Binding a PadR family regulator with a minibinder

The site on this target, a PadR family transcriptional regulator from Acidobacteriota, poses a mixed chemical problem. Its largely helical surface sets aliphatic and aromatic side chains beside charged ones, so a binder must cover greasy patches without stranding charges away from water.

Target sequence: MTSLPDTVTREILLSFWKVHILHHAEERVIYGQWIANELRRHGYNISPGTLYPLLKRMELNGWLKCSQSPRAGAHARKEYRLTKEGARILTLIRAQVEQLYREVVEEVRDYRRRASPTR

Starting binder, 72 residues: QSIPERALRAILSGEGSDEEIVRELEEMERQSESPRIRRMLREFIEDIRNGLVTRAEQLVELMLIIPLAMLE

Co-folded model of the target and the binder:
Amino acid sequence: MTSLPDTVTREILLSFWKVHILHHAEERVIYGQWIANELRRHGYNISPGTLYPLLKRMELNGWLKCSQSPRAGAHARKEYRLTKEGARILTLIRAQVEQLYREVVEEVRDYRRRASPTR
Amino acid sequence: QSIPERALRAILSGEGSDEEIVRELEEMERQSESPRIRRMLREFIEDIRNGLVTRAEQLVELMLIIPLAMLE
């Protein structure tokens, strides 16, 4: 049975993985093995049993569009591209995360430093 | 487990020490190539060491730093 911290950490990571997928899809066509390797480069080990349902959910939400690559031997693969709605979502996420960091981290830190006269 | 994952778990478990959390954040800092992310982590570590942030505040800050790093 998964512990409560493990469960919460996994849910947080799923959100971060979606953001990362949108980020790379803005720049290029992506596919499952590529994004699994990219997440691994950032230190995240995502299983295929988690990754592929996540991509499917993002497609169903309208953030990614799926197509099949041209046949190359026996293995066509699903490719994903960012949609207009996905691009809108990514732009919003960037702006909100930046603003939240400014408001809840930087401004709070600045306030504390002004309230601490020991410098 | 990844370094950001270990840091999150240490904060969320309620049983992690400040030193354990700081060690994970220091490793995140060493691995980052972004001067901005490195500065964010350095200031975060300083606040923990100075006793200026609760575990709840630490969670919020880390949950913001990770996606900012992933968007660079």

All structures and changes in binding here are computed, not measured. Each mutant is made from the best design so far and compared with it, and only a predicted improvement is carried forward.

1. Problem: What is the predicted binding consequence of R36H/E43D/D47S?

Solution: Greatly reduced binding. In the starting binder, Arg36 pairs with target Glu98, Glu43 with target Arg109, and Asp47 with target Arg109 and Arg112. The mutant cannot be placed reliably. Shortening or neutralising these side chains may break their salt bridges, though no single replacement can be blamed.

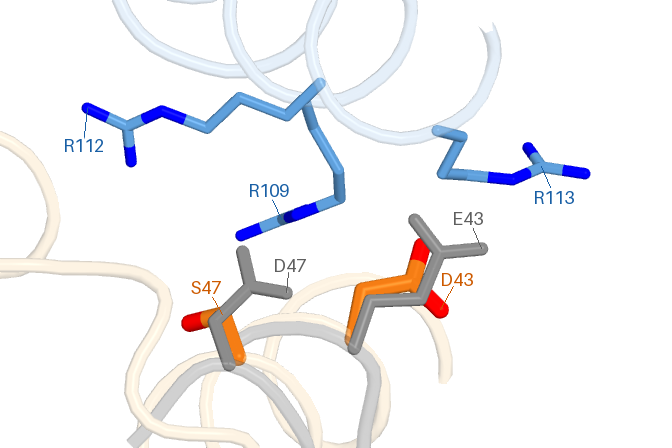
D47S and E43D near target Arg109, Arg112 and Arg113, with old side chains gray, new ones orange and target residues blue. Dashes in these pictures mark polar contacts in a single prediction; the text goes by what most predictions agree on, which may be fewer bonds.

2. Problem: Does F44M confer improved recognition of the target?

Solution: No, predicted recognition is essentially unaffected. Phenylalanine and methionine at this helix 3 position both only graze target Arg109, which suggests the ring contributes little to the interface.

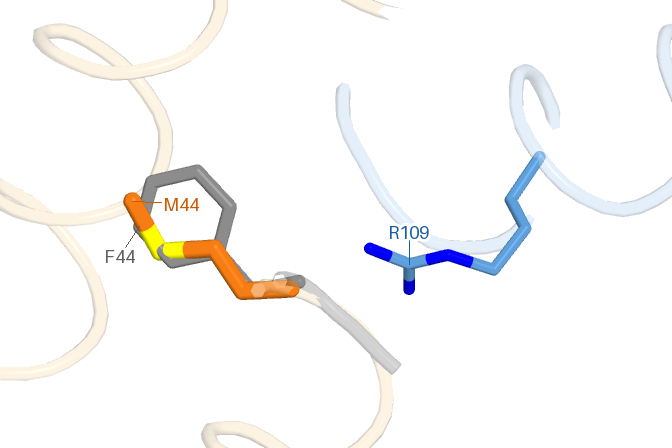
F44M beside target Arg109.

3. Problem: Is P4M/L68F/L71Q predicted to be better, worse or the same?

Solution: Much worse, with no dependable bound arrangement. Binder Pro4 normally rests against target Tyr44, Leu68 against target Val97, Glu98 and Tyr101, and Leu71 against target Val19, His23 and Arg94. Changing the shape or polarity of all three plausibly spoils the fit.

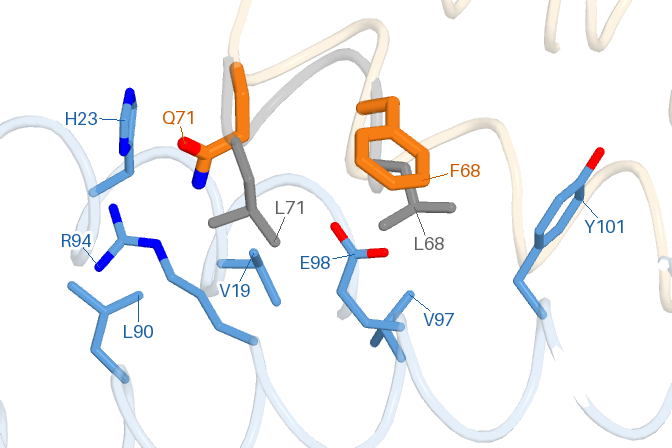
L68F and L71Q overlaid on the earlier pose, near target Val19, His23, Arg94, Val97 and Tyr101.

4. Problem: Where does L12I/E61N land in the predictions, relative to the best design so far?

Solution: Above it, and both replacements are kept. In binder helix 1, Ile12 retains leucine's contacts with target Val8 and Thr9 and adds Pro5. In helix 4, Asn61 still meets target Val105 but gives up the salt bridge to Arg109. The extra nonpolar contact may outweigh that loss, although neither replacement is tested alone.

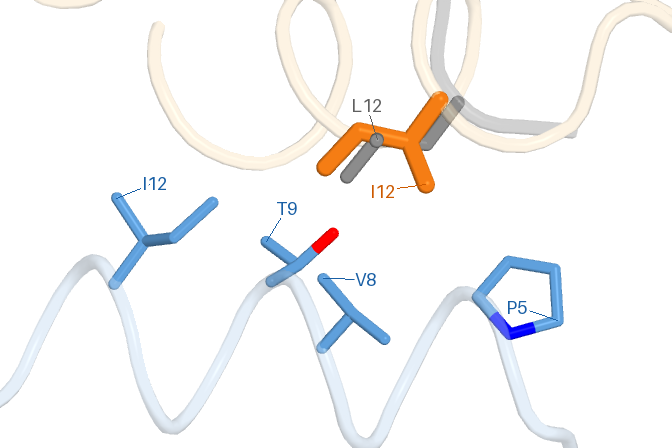
L12I among target Pro5, Val8, Thr9 and Ile12.

5. Problem: If we introduce E43W/F44D, should we expect the binder to improve?

Solution: No, expect a steep decline. Binder Glu43 now lies against target Arg109 and pairs with Arg113, a salt bridge that tryptophan cannot make. Aspartate also puts a charge in place of binder Phe44. The mutant's position is too uncertain to show which matters more.

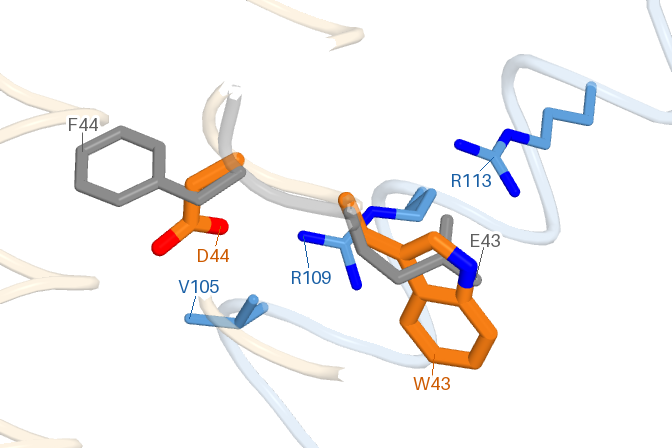
E43W and F44D overlaid on the earlier pose, near target Val105, Arg109 and Arg113.

6. Problem: Say we engineer P4V/R36H into the binder. Gain, loss or no real change?

Solution: A large predicted loss. Binder Val4 keeps target Tyr44 and adds Phe16, but His36 merely brushes target Glu98, where arginine forms a salt bridge. Histidine is shorter and mostly neutral, a possible cause. Binder Met70 also loses its backbone hydrogen bond to target His20.

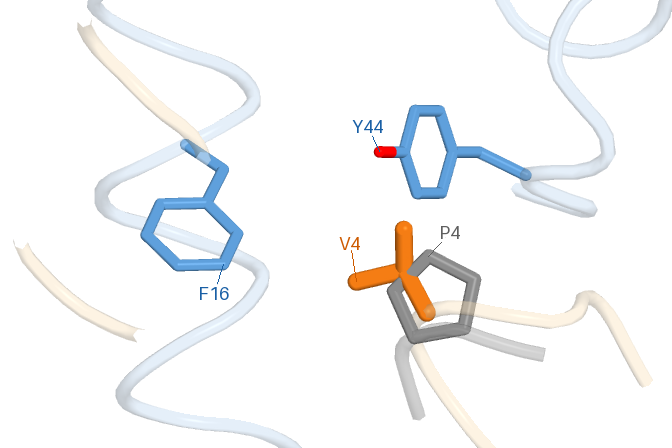
P4V beside target Phe16 and Tyr44.

7. Problem: How is S2A/E5S/M63I predicted to affect binding?

Solution: It reduces binding sharply, leaving no trustworthy pose. Binder Ser2 hardly reaches the target, but Glu5 leans on target Leu13 and Met63 on target Ile12 and Phe16. Short serine and branched isoleucine may lack the reach of the side chains they replace.

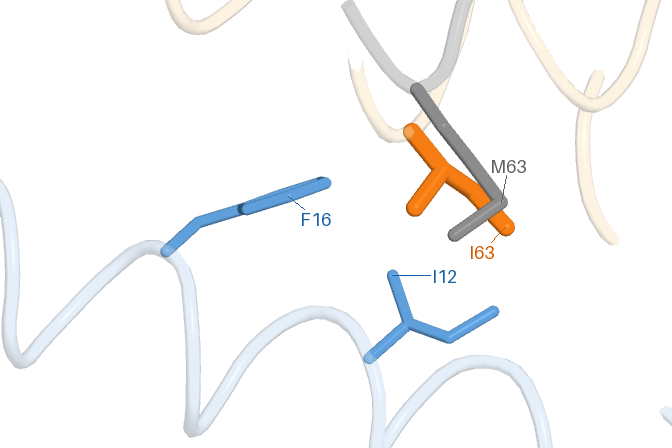
M63I overlaid on the earlier pose, near target Ile12 and Phe16.

8. Problem: Does R39H/L68F improve recognition?

Solution: No, predicted recognition worsens greatly. Binder Arg39 only skims target Glu106, and His39 finds no lasting partner. Phe68 keeps leucine's neighbours, target Val97, Glu98 and Tyr101, while binder Ile65 loses Tyr101. The larger ring may crowd this patch, but these modest changes do not fully explain the drop.

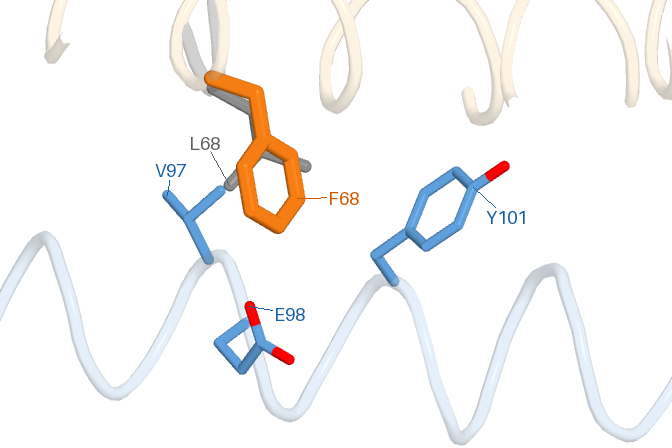
L68F against target Val97, Glu98 and Tyr101.

9. Problem: Is P4S/N61L better, worse or the same in the predictions?

Solution: Far worse. Binder Ser4 adds a hydrogen bond to target Tyr44, and Leu61 trades target Val105 for Tyr101 and Val104. Elsewhere, binder Glu46 loses its salt bridge to target Arg113, while binder Arg9 and Asp47 fit less closely against target Asp6 and Arg109. The local gains may come at the expense of these charged neighbours.

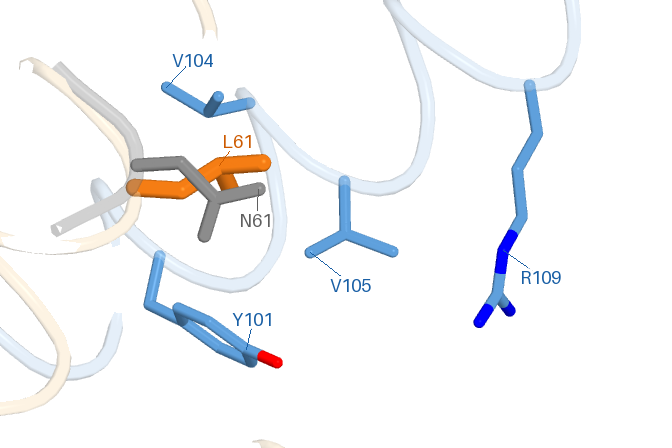
N61L near target Tyr101, Val104, Val105 and Arg109.

10. Problem: Where does E5N fall relative to the best design so far?

Solution: Far below it, by prediction. Binder Glu5 rests on target Leu13, whereas the shorter asparagine holds no consistent contact. The binder shifts, its Arg9 loses the salt bridge to target Asp6, and its Ile12 leaves target Pro5. This lone replacement suggests that Glu5 helps seat helix 1.

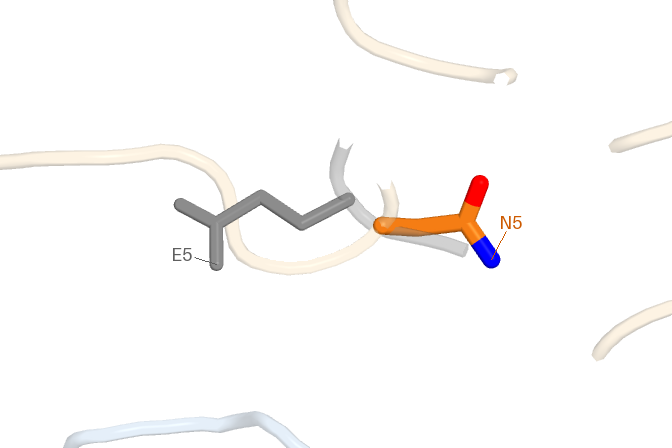
E5N, with the old binder overlaid on the new pose and no target residue close enough to draw.

11. Problem: With E72Q, should we expect an improvement?

Solution: No, expect no meaningful change. The binder's terminal Glu72 makes a backbone hydrogen bond to target His23, which Gln72 only just reaches. Neither that bond nor the side-chain charge appears decisive.

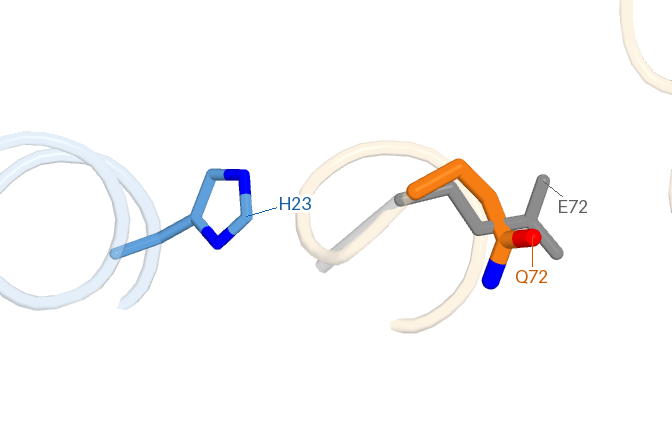
E72Q beside target His23.

12. Problem: Say we introduce R9A/F44D. Gain, loss or no real change?

Solution: A predicted loss. Binder Arg9 pairs with target Asp6 and hydrogen-bonds to Ser3, while Ala9 offers only a backbone hydrogen bond to target Thr9. Binder Ile12 also loses its contact with that threonine. Asp44 gains a salt bridge to target Arg109, but this and new contacts from binder Gln1 and Glu5 apparently fail to compensate.

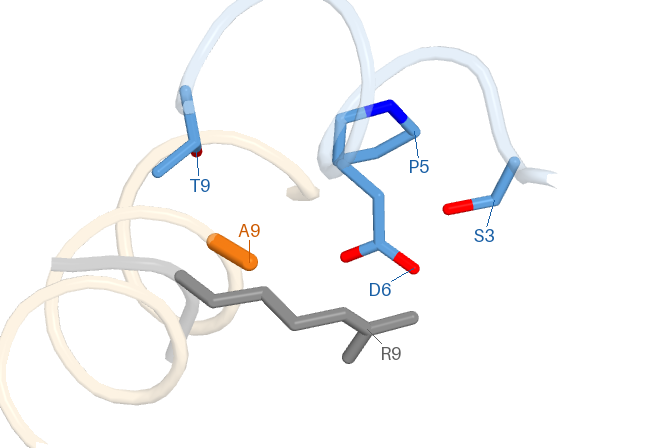
R9A near target Ser3, Pro5, Asp6 and Thr9.

13. Problem: What does R36K/F44R do to predicted binding?

Solution: It reduces it greatly, and the complex has no convincing geometry. Lysine keeps the charge of binder Arg36 but may pair less well with target Glu98. Arginine at binder position 44 could repel target Arg109, which phenylalanine only grazes. Either could contribute.

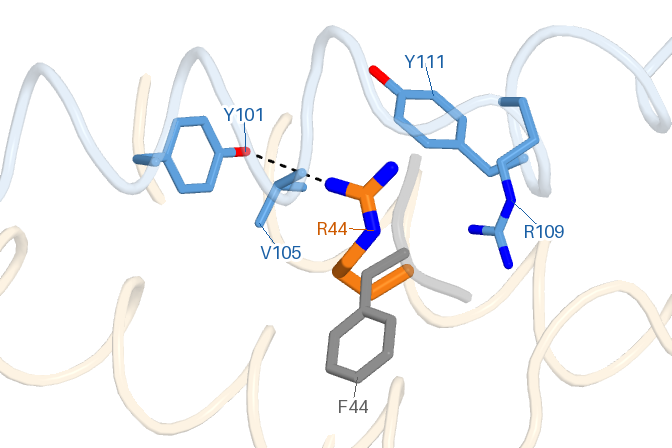
F44R near target Tyr101, Val105, Arg109 and Tyr111.

14. Problem: Does L52E/N61E/I66G confer improved recognition?

Solution: Yes, predicted recognition improves, and all three are kept. In a binder loop, Glu52 forms a salt bridge with target Arg112, which leucine binds through its backbone. Restored Glu61 regains target Arg109, while Gly66 gives up most of isoleucine's contact with target Phe16. Binder Asp47 takes over from Glu57 in pairing with Arg112, and binder Met70 reaches target Val19 and His42. Better charge matching may help, but the earlier gain with Asn61 cautions against crediting Glu61.

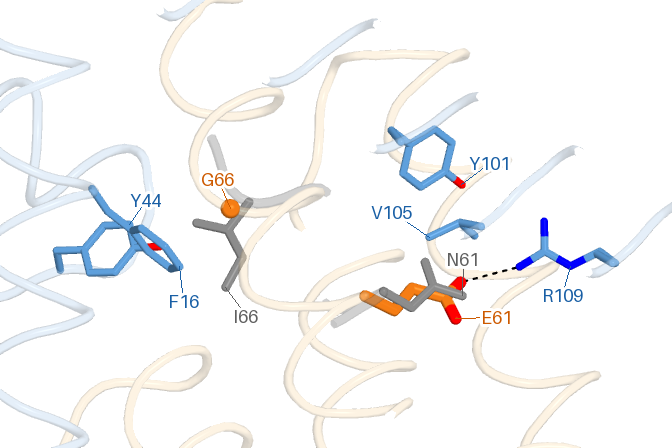
N61E and I66G near target Phe16, Tyr44, Tyr101, Val105 and Arg109.

15. Problem: Is R9Y/L68F/L71T expected to be better, worse or the same?

Solution: Far worse, with no reliable placement on the target. Tyrosine cannot reproduce binder Arg9's salt bridge to target Asp6, and threonine has less reach than Leu71 toward target Val19 and Arg94. L68F again accompanies a steep decline, though never by itself.

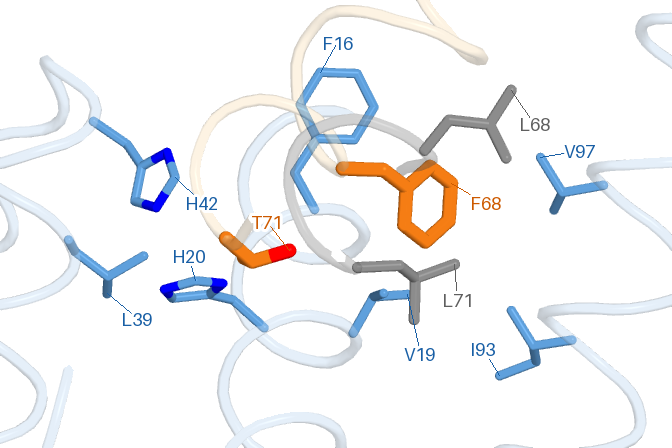
L68F and L71T overlaid on the earlier pose, near target Phe16, Val19, His20 and Val97.

16. Problem: Where is P67F predicted to land relative to the best design so far?

Solution: Above it, and it is carried forward. Binder Pro67 touches target Phe16 and Val97, and phenylalanine extends to Ser15 and Val19 as well. Binder Leu71 gains a backbone hydrogen bond to target His23, although binder Leu8, Ile65 and Met70 give up some contact. A larger nonpolar side chain probably fills this patch better, and removing proline may also ease helix 4.

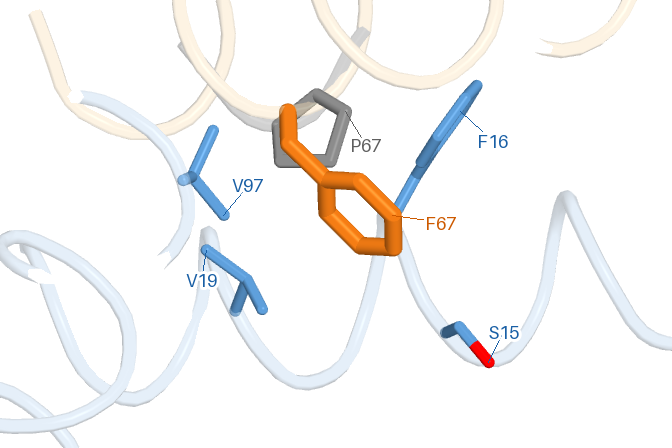
P67F among target Ser15, Phe16, Val19 and Val97.

17. Problem: If we introduce I12A/P35E/F67L, should we expect improvement?

Solution: No, expect little change. Binder Ala12 keeps only target Pro5, and position 35 stays clear of the target. Leu67 loses target Ser15 but holds Phe16, Val19 and Val97. Binder Leu8 and Leu59 gain contacts with target Leu13 and Ile12 respectively, perhaps offsetting the losses. An aromatic ring at 67 seems dispensable in this combination.

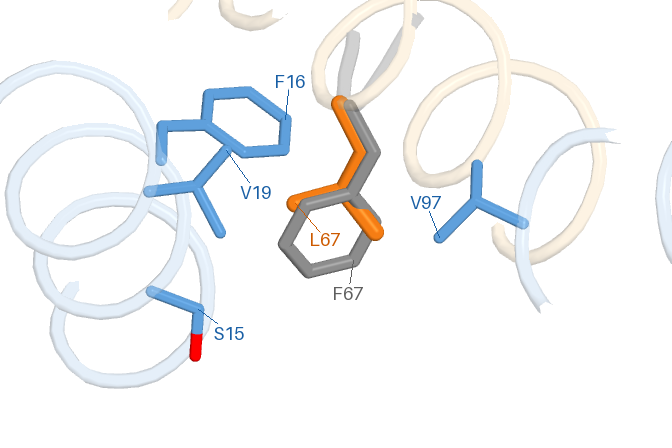
F67L among target Ser15, Phe16, Val19 and Val97.

The best design overall is mutant 16, which differs from the start by L12I/L52E/I66G/P67F. It is predicted to bind far better than the starting binder, with a confidently modelled interface.

Final sequence: QSIPERALRAIISGEGSDEEIVRELEEMERQSESPRIRRMLREFIEDIRNGEVTRAEQLVELMLIGFLAMLE

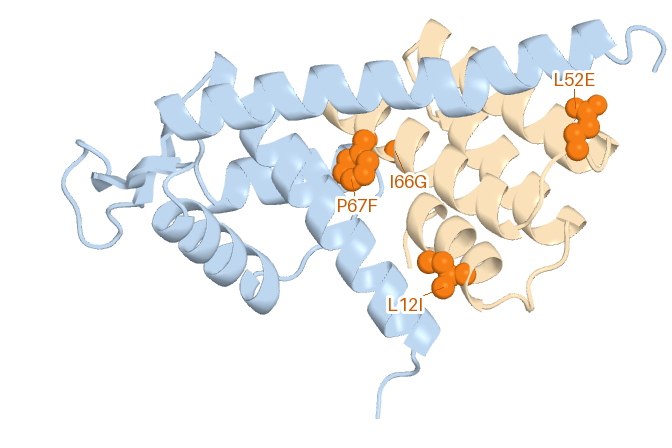
The whole final complex, with the target pale blue, the binder pale orange and side chains that differ from the start as orange spheres.

The predictions favor a nonpolar centre on binder helix 4. Position 67 suits a sizeable hydrophobic side chain facing target Phe16, Val19 and Val97, flanked by methionines at 63 and 70 and leucines at 64, 68 and 71. In helix 1, they favor keeping Pro4 by target Tyr44 and Glu5 by target Leu13, with a nonpolar residue at 12.

Around that centre, they favor complementary charges: binder Arg9 and Arg36 opposite target Asp6 and Glu98, and acids at 43, 47 and 52 facing target Arg109, Arg112 and Arg113. Position 61 accommodates glutamate or asparagine, while F44M and E72Q are tolerated.

The clearest replacement to avoid is E5N. Phenylalanine at 68 and replacements of Pro4, Arg9, Arg36, Glu43 or Leu71 also accompany predicted declines, but only in combination, so those cautions are less certain.